# Binder mutations against a Streptomyces DUF6221 family protein

The starting design is a 69-residue minibinder with three helices, the third supplying most of its contacts. Its target is a DUF6221 family protein from Streptomyces, possibly a single domain of it.

Target sequence: MMSNKPDDLITAQQAAEMLGRSRRRVGDVPAVDDAPRAAGIDLFNEERVTEDEATASTDRERREAAAKRQITSRHRRPSPGSAWAKLEPNCCEGCGFYGEGISERPITPDIDDCPEQRAIAGVYSNHPAYENRWAQA

Starting design: SRIEELNEKIEELGKMIDSKEASYEEYMKIFFEYFAEWEELEAEGAPEEDIDDAYYKLRMLAVLILESQ

In silico complex, binder last:
């Protein structure tokens, strides 16, 4: 559901404060940082698929690039207008979510762990920017 | 336990928001009361699994409250 609320700068500031509050304590308590990462497997794949689309010279190559595009487009990080962009900015939306209501959580909280993105990236495992940590364990 | 009761209250607020039972301002007031209670329980050493679960739900509530406006 998309929100079309009136412009309210106080509301946007309150959202940033609530979602960006960091919690630290001794032990396993994570530090929460809500900024999307500037890098990731999805951005690597975007560059590679764009190159394949630009260099495809046969119908087979064009169809293969188009298929990769469809998969990577579905298995993307949350859109900026999505509530998930604030809560889980690095998750894979395409892998889906589990749980109900406010307990709902992404199946893939880090897009670098998305099986579909990893499968696509494997096609390019000889590329200098490929990261070996993306390979299946 | 108090942390289990807090978790239940958090879920009830989520349902209240989904059902549009109150205003944005009322939701924000209740949310900050629950966050303050969460901070107390964390400081008192409530079980980490329950503390982390409540924290995640509080962040989800914040999203729901902003969307309710």
């Amino acid at each position: 559901m998309m929100s079309n609320k009136p412009d309210d700068l106080i509301t946007a500031q309150q959202a940033a404060e609530m979602l960006g509050r960091s919690r630290r304590r001794v032990g396993d308590v994570p530090a929460v940082d809500d900024a999307p990462r500037a890098a990731g497997i999805d951005l690597f794949n975007e560059e590679r698929v764009t190159e394949d689309e630009a260099t495809a010279s046969t119908d087979r190559e064009r169809r293969e690039a188009a298929a990769k595009r469809q998969i990577t487009s579905r298995h993307r990080r949350p859109s900026p207008g999505s509530a998930w962009a604030k809560l889980e900015p690095n998750c894979c939306e395409g892998c889906g979510f589990y749980g109900e209501g406010i307990s709902e959580r992404p199946i893939t909280p880090d897009i670098d762990d998305c099986p579909e993105q990893r499968a696509i990236a494997g096609v390019y495992s000889n590329h200098p920017a490929y990261e070996n940590r993306w390979a299946q364990a | 336990s108090r942390i289990e009761e807090l978790n239940e209250k958090i879920e009830e607020l989520g349902k209240m928001i989904d059902s549009k039972e109150a205003s944005y301002e009322e939701y924000m007031k209740i949310f900050f009361e629950y966050f303050a209670e969460w901070e107390e329980l964390e400081a008192e050493g409530a079980p980490e699994e329950d503390i982390d679960d409540a924290y995640y739900k509080l962040r989800m509530l914040a999203v729901l409250i902003l969307e309710s406006q």

The binder's third helix lies against the target's helical A83, W84 and L87 and the loop from I102 to R105. The first helix also reaches the target's I102, and the second meets its M18 and R23. Salt bridges join the binder's E42 and D52 to the target's R23, binder D53 to target R105, and binder R59 to target D34.

Every structure and binding effect described here is predicted by computation, not measured. Each trial mutates the best binder so far, called the working design, and is compared with it.

## Trial 1: W to Q at position 38, E to D at 48, K to M at 57

The binder's W38 rests against the target's R23, and K57 against the target's I102; E48 has no stable partner. The combination is predicted to be harmful and is dropped. The variant cannot be placed reliably, so losing the aromatic ring or the lysine's charge is only a possible cause.

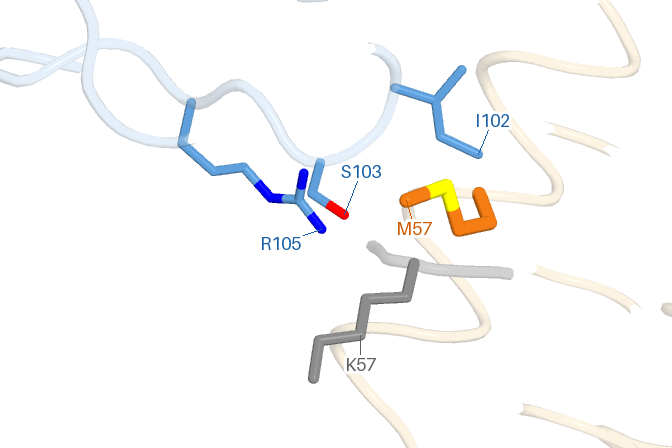
K to M at position 57 near target I102, S103 and R105, with the old side chain gray, the new one orange and target residues blue. Here and below, any dashes link polar atoms that lie close in one sampled model; the text counts only contacts that most of the models share.

## Trial 2: E to D at position 48

This mutation, now alone, shortens an acid that makes no lasting target contact. It is predicted to be harmless but brings no gain, so E48 stays. D48 also finds no partner, and the binder's E42 loses its salt bridge to the target's R23. The previous trial's decline therefore probably involves position 38 or 57.

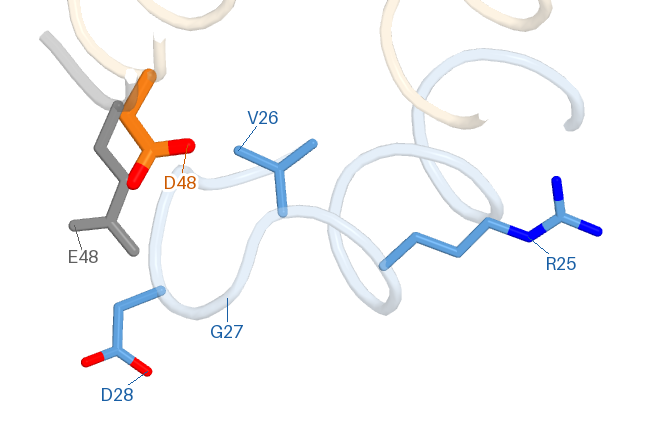
E to D at position 48, with target R25 through D28.

## Trial 3: E to P at position 11, E to G at 48, D to E at 53

In the binder, E11 touches the target's I102, E48 is free, and D53 pairs with the target's R105. The variant scores below the working design and is discarded. Its placement is uncertain, but proline and glycine both tend to weaken helices and may disturb the fold.

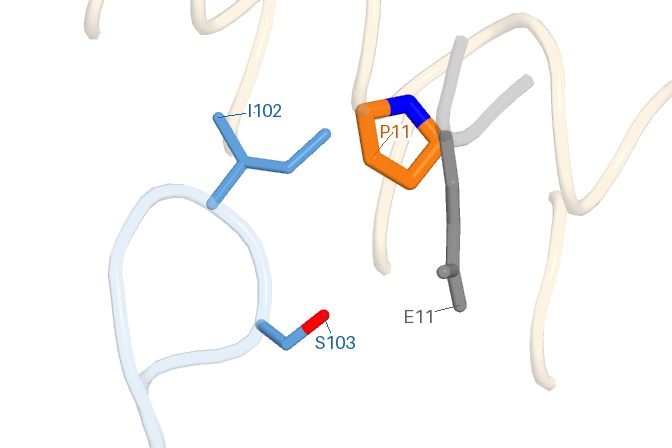
E to P at position 11 beside target I102 and S103.

## Trial 4: E to D at position 39, K to S at 57, R to E at 59

The binder's E39 has no regular contact, and K57 meets the target's I102. Binder R59 pairs with the target's D34 and both touches L87 and hydrogen-bonds to its backbone. These mutations are predicted to destabilize the complex and are rejected. No dependable pose emerges; one plausible cause is an acid now facing the target's acidic D34.

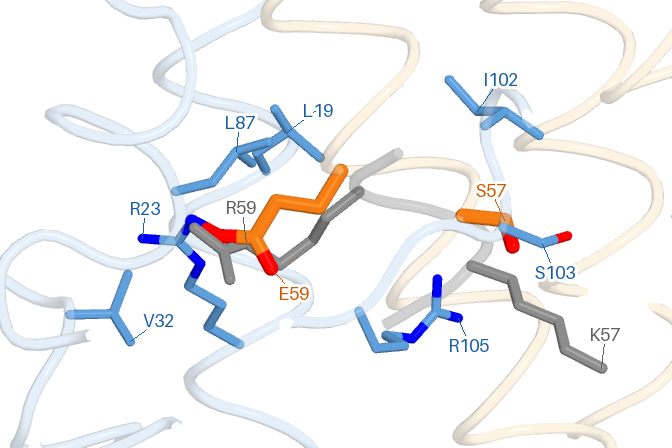
R to E at position 59 and K to S at 57, with target residues including V32, L87 and I102.

## Trial 5: E to R at position 11, A to G at 62, L to P at 66

The binder's E11, A62 and L66 respectively touch the target's I102, graze L19 and rest on A15. The set is predicted to be harmful and is not kept. The pose is unresolved, though glycine and proline a turn apart could loosen the third helix.

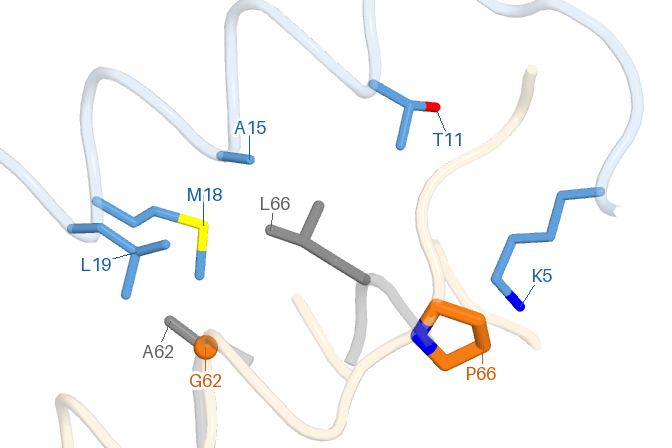
L to P at position 66 and A to G at 62, overlaid on the earlier pose near target A15, M18 and L19.

## Trial 6: F to D at position 35, Y to W at 55, L to Q at 66

The binder's F35 has no consistent partner. Binder Y55 lies against the target's R23 and hydrogen-bonds to the R21 backbone, while binder L66 contacts the target's A15. The variant scores about level with the working design, which stands.

In a shifted pose, W55 meets the target's S22 and R23, D35 brushes its R21, and Q66 skims its I10 and A15. The binder's Y24 and Y56 gain contacts with the target's I10 and E88, respectively, perhaps offsetting the lost backbone bond.

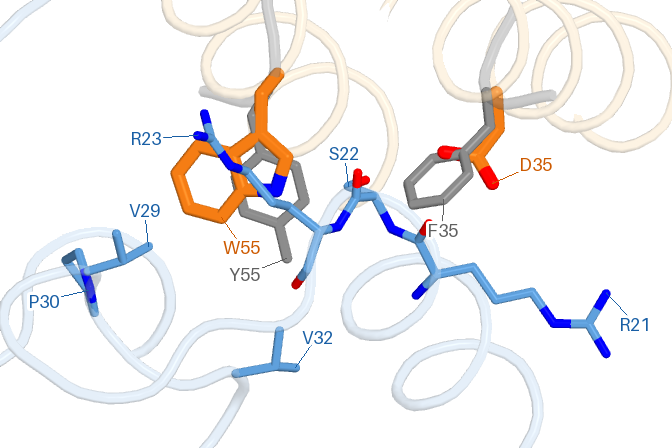
Y to W at position 55 and F to D at 35, near target R21, S22 and R23.

## Trial 7: E to A at position 21, M to R at 28, Y to L at 55

Of the binder's E21, M28 and Y55, only the tyrosine holds the target, at R21 and R23. The change is predicted to be roughly neutral and is not adopted. Without a trustworthy pose, this only tentatively suggests that the tyrosine is dispensable.

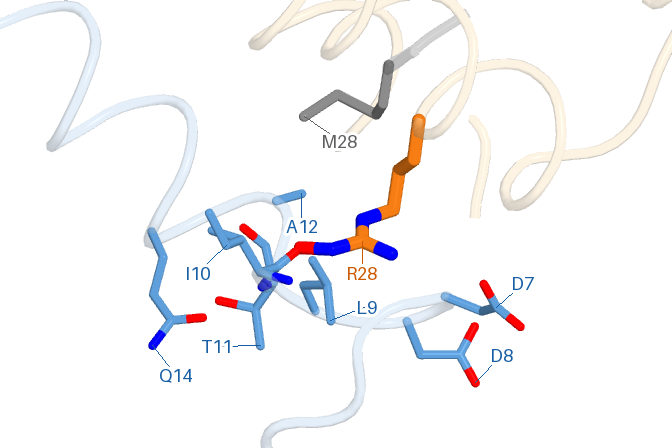
M to R at position 28, with target D7 through A12 and Q14.

## Trial 8: F to Q at position 35, E to K at 42, Q to S at 69

The binder's E42 forms a salt bridge with the target's R23; F35 and Q69 lack persistent contacts. This variant scores below the working design and is set aside. It has no clear pose, but lysine might repel the arginine that glutamate attracts.

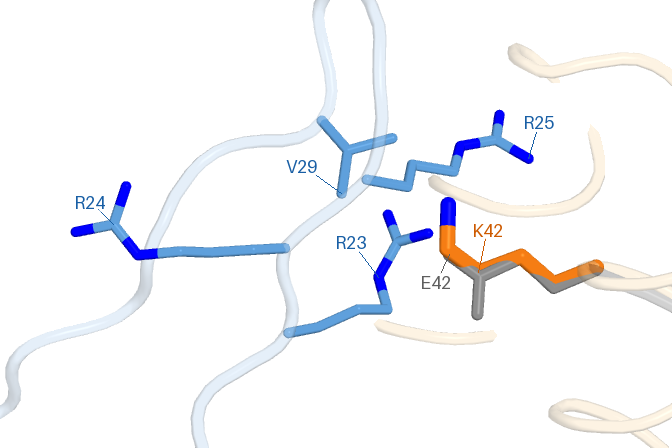
E to K at position 42, superposed on the earlier pose beside target R23, R24 and R25.

## Trial 9: Y to S at position 24

The binder's Y24 just reaches the target's T11. Its replacement is predicted to be harmless, with no advantage, so tyrosine stays. S24 loses the contact, while binder M28 picks up target T11 and binder Y55 gains target V29. The binder's I10 and E11 leave the target's I102, and W38 leaves the target's R23. These exchanges may balance out.

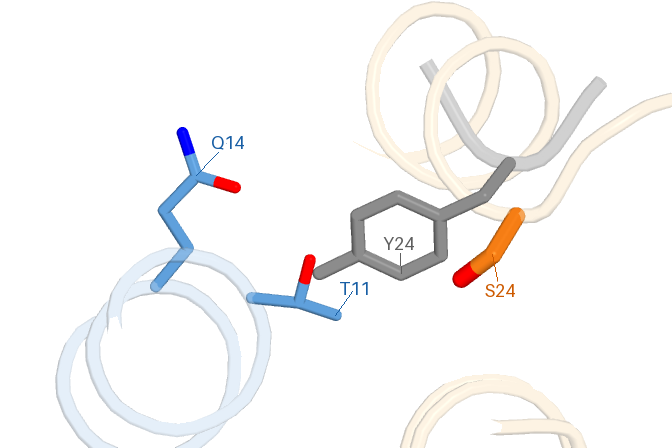
Y to S at position 24 near target T11 and Q14.

## Trial 10: I to L at position 10

The binder's I10 sits against the target's I102. Leucine is predicted to be helpful, and this variant becomes the working design. L10 only grazes that residue, so contacts do not explain the gain. Leucine generally suits helices better than isoleucine and may steady the binder itself.

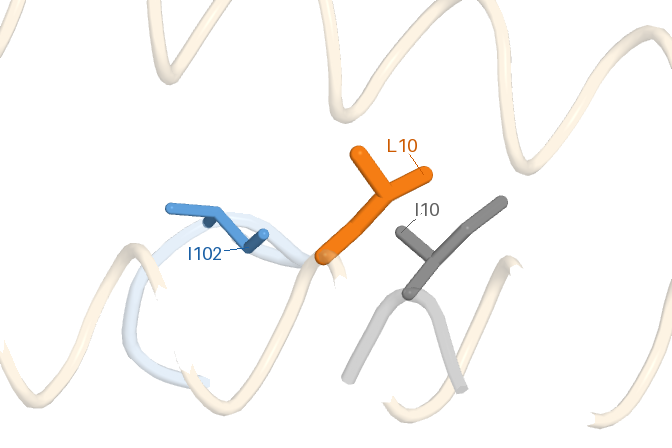
I to L at position 10 beside target I102.

## Trial 11: E to D at position 67

The binder's E67 lightly touches the target's A83. The variant scores much like the working design and is not carried forward. D67 has no stable contact, and binder Y56 stops lying against target E104. Both contacts seem to contribute little.

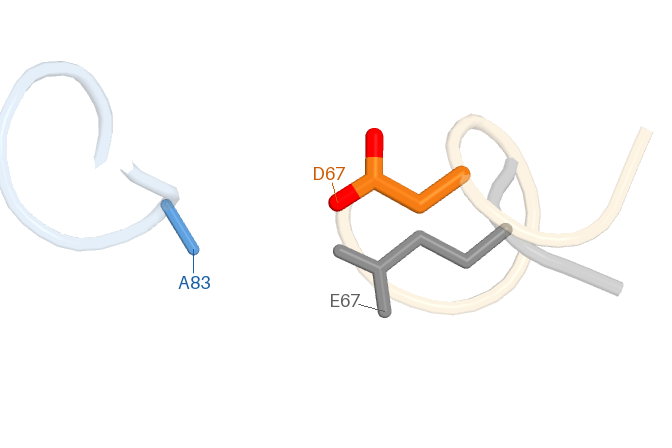
E to D at position 67 near target A83.

## Trial 12: E to D at position 42

The binder's E42 lies along the target's R23 and forms a salt bridge with it. Shortening it is predicted to leave stability about unchanged, and E42 is retained. D42 hardly reaches the arginine, and binder Y56 again loses its side-chain contact with target E104. The bridge itself appears expendable.

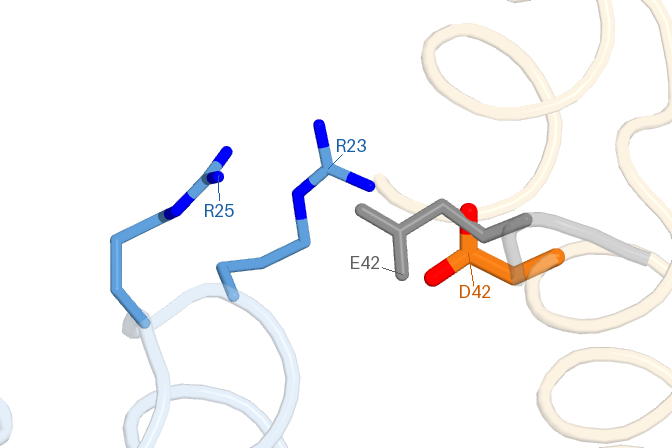
E to D at position 42, with target R23 and R25.

## Trial 13: W to Y at position 38, M to F at 60, V to I at 63

In the working design, W38 has no lasting contact, M60 meets the target's L87 and I102, and V63 meets the target's A83 and L87. Together the mutations are predicted to stabilize the complex, and all three are kept.

F60 adds the target's W84 to its partners, I63 adds the target's K86, and Y38 brushes the target's V26. Binder Y56 also gains target L87, and binder R59 gains target V32. Larger hydrophobic side chains at 60 and 63 plausibly fill this nonpolar patch better, although neither is tested alone.

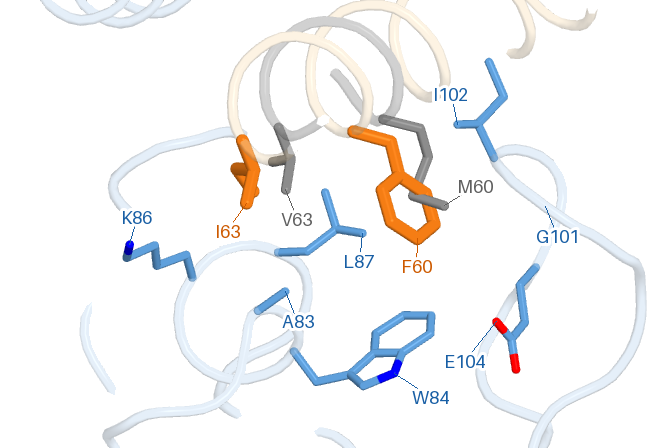
M to F at position 60 and V to I at 63, with target A83, W84, K86, L87 and I102.

## Trial 14: F to R at position 31, R to A at 59, F to M at 60

The binder's F31 touches the target's A15. Binder R59 contacts the target's A31, V32 and L87, including a backbone hydrogen bond to L87, and binder F60 spans the target's W84, L87 and I102. The variant scores far below the working design and is rejected. No reliable pose remains, and stripping two rings and the arginine may remove several anchors at once.

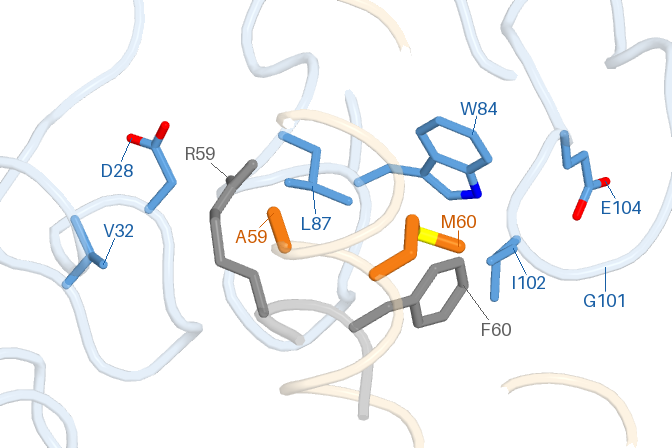
F to M at position 60 and R to A at 59, near target V32, W84, L87 and I102.

## Trial 15: M to V at position 28, K to V at 29, K to W at 57

The binder's M28 covers the target's T11 and A12, K29 has no regular partner, and K57 adjoins the target's I102. The set is predicted to be very harmful and is discarded. With the pose undetermined, the cause is unclear: two valines may weaken the second helix, or tryptophan may fit poorly beside the target's loop.

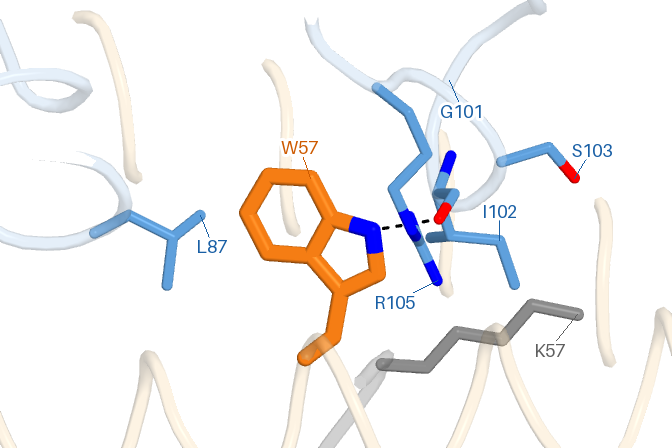
K to W at position 57, with target residues including I102, S103 and R105.

## Trial 16: F to N at position 32, Y to G at 55, L to E at 66

The binder's F32 contacts the target's I10, A15 and M18. Binder Y55 touches the target's L19, R23, V26 and A31 and hydrogen-bonds to the L19 backbone, while binder L66 meets the target's A12. The variant scores above the working design and takes its place.

The pose shifts. N32 touches the target's L9 and hydrogen-bonds to its I10 backbone, G55 skims the target's L19, and E66 keeps the target's A12. Binder F35 gains target I10, and the binder's Y38 and R59 gain target L19, though R59 leaves target V32. Removing two rings may let the helices settle differently while asparagine satisfies a backbone polar group, but no mutation can be credited individually.

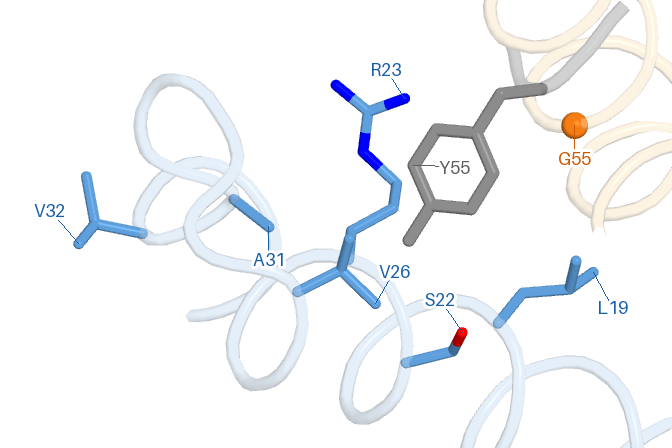
Y to G at position 55, with target L19, S22, R23, V26 and A31.

## Trial 17: F to G at position 35, E to H at 42, I to E at 63

The binder's F35 now spans the target's I10, A15, M18 and L19. Binder E42 grazes target S22, and binder I63 covers the target's A83, K86 and L87. These mutations are predicted to destabilize the complex and are dropped.

The binder moves, G35 and H42 hold no steady contacts, and E63 loses the target's A83. The binder's N32, Y38 and Y56 also slip off the target's L9, L19 and L87, respectively. Lost hydrophobic coverage is a likely cause.

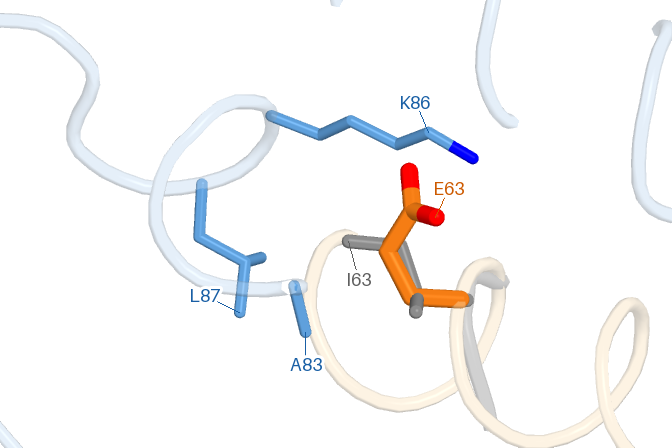
I to E at position 63 beside target A83, K86 and L87.

## Trial 18: G to V at position 14, D to V at 52, Y to W at 56

The binder's G14 just meets the target's I102, and D52 has no stable partner. Binder Y56 lies against the target's L87 and R105 and hydrogen-bonds to the E104 backbone. The variant scores far below the working design and is not kept. Its position is uncertain, but tryptophan lacks tyrosine's hydroxyl, and valine at 14 could crowd the target's loop.

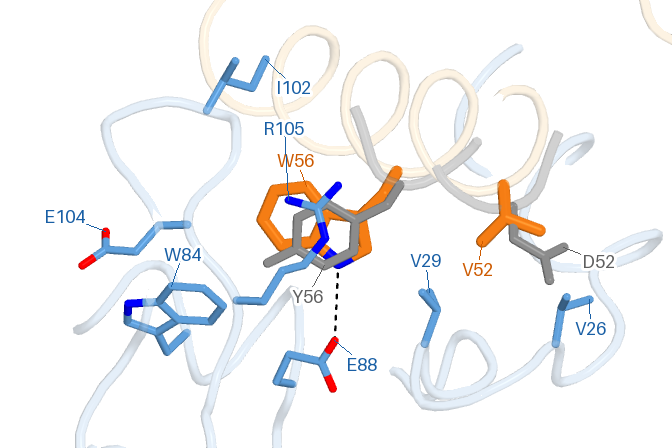
Y to W at position 56 and D to V at 52, with target residues including V26, V29, E104 and R105.

## Trial 19: N to D at position 32, K to Y at 57, A to Y at 62

The binder's N32 touches the target's L9 and bonds to its I10 backbone. Binder K57 contacts target I102, and binder A62 contacts target A12. The combination is predicted to destabilize the complex severely and is rejected.

In an altered pose, D32 only brushes the target's I10, T11 and A12, Y57 keeps its I102, and Y62 meets its A16. Several binder residues gain contacts with target I102, but binder M28 leaves target T11, and hydrogen bonds from the binder's E11 and Y56 to the target's S103 and E104 disappear. Aspartate's side chain cannot donate a hydrogen bond as asparagine's can, and the two tyrosines may force the binder out of register.

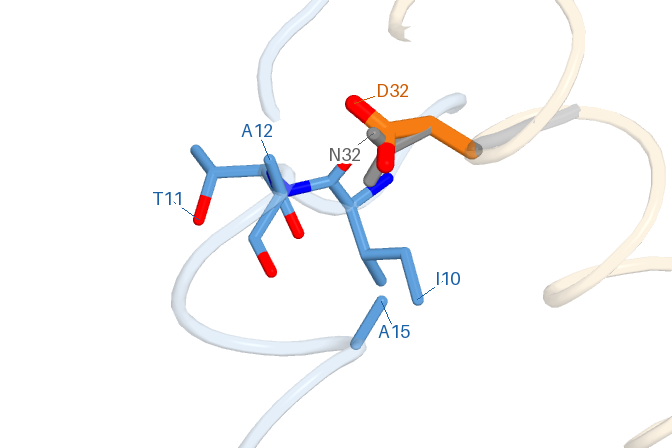
N to D at position 32, with the old binder overlaid on the new pose near target I10, T11, A12 and A15.

## The final design and what the target wants

The best design comes from trial 16 and carries the mutations of trials 10, 13 and 16. It scores far above the start, and its interface is predicted with confidence.

Final design: SRIEELNEKLEELGKMIDSKEASYEEYMKIFNEYFAEYEELEAEGAPEEDIDDAGYKLRFLAILIEESQ

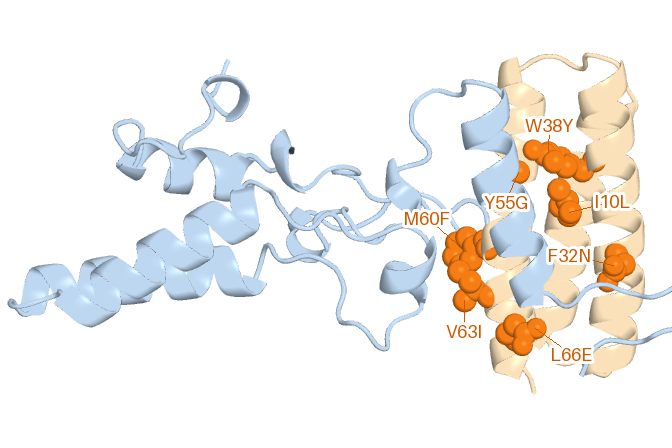
The final complex, with the target pale blue, the binder pale orange and side chains that differ from the start as orange spheres.

The predictions favor hydrophobic coverage of two target patches. The binder's F60 and I63 cover the patch formed by the target's A83, W84, L87 and I102. The binder's M28, F31, F35 and Y38 line the surface running from the target's I10 to L19, where F35 makes steady contacts it lacks at the start.

Around these patches, the models favor well-placed polar groups: binder N32 for the target's I10 backbone, Y56 for its E104 backbone, and R59 for its D34 and L87 backbone. The binder's E11 and D53 add bonds to the target's S103 and R105. Leucine is preferred at binder position 10, and glycine at 55 and glutamate at 66 suit the final pose. The salt bridges to the target's R23 appear unnecessary.

The predictions argue against helical prolines, bulk at binder position 62, an acid at 63, and replacing R59 or K57; every variant that changes either of those two scores lower. Because these warnings come from combined mutations, each remains an inference.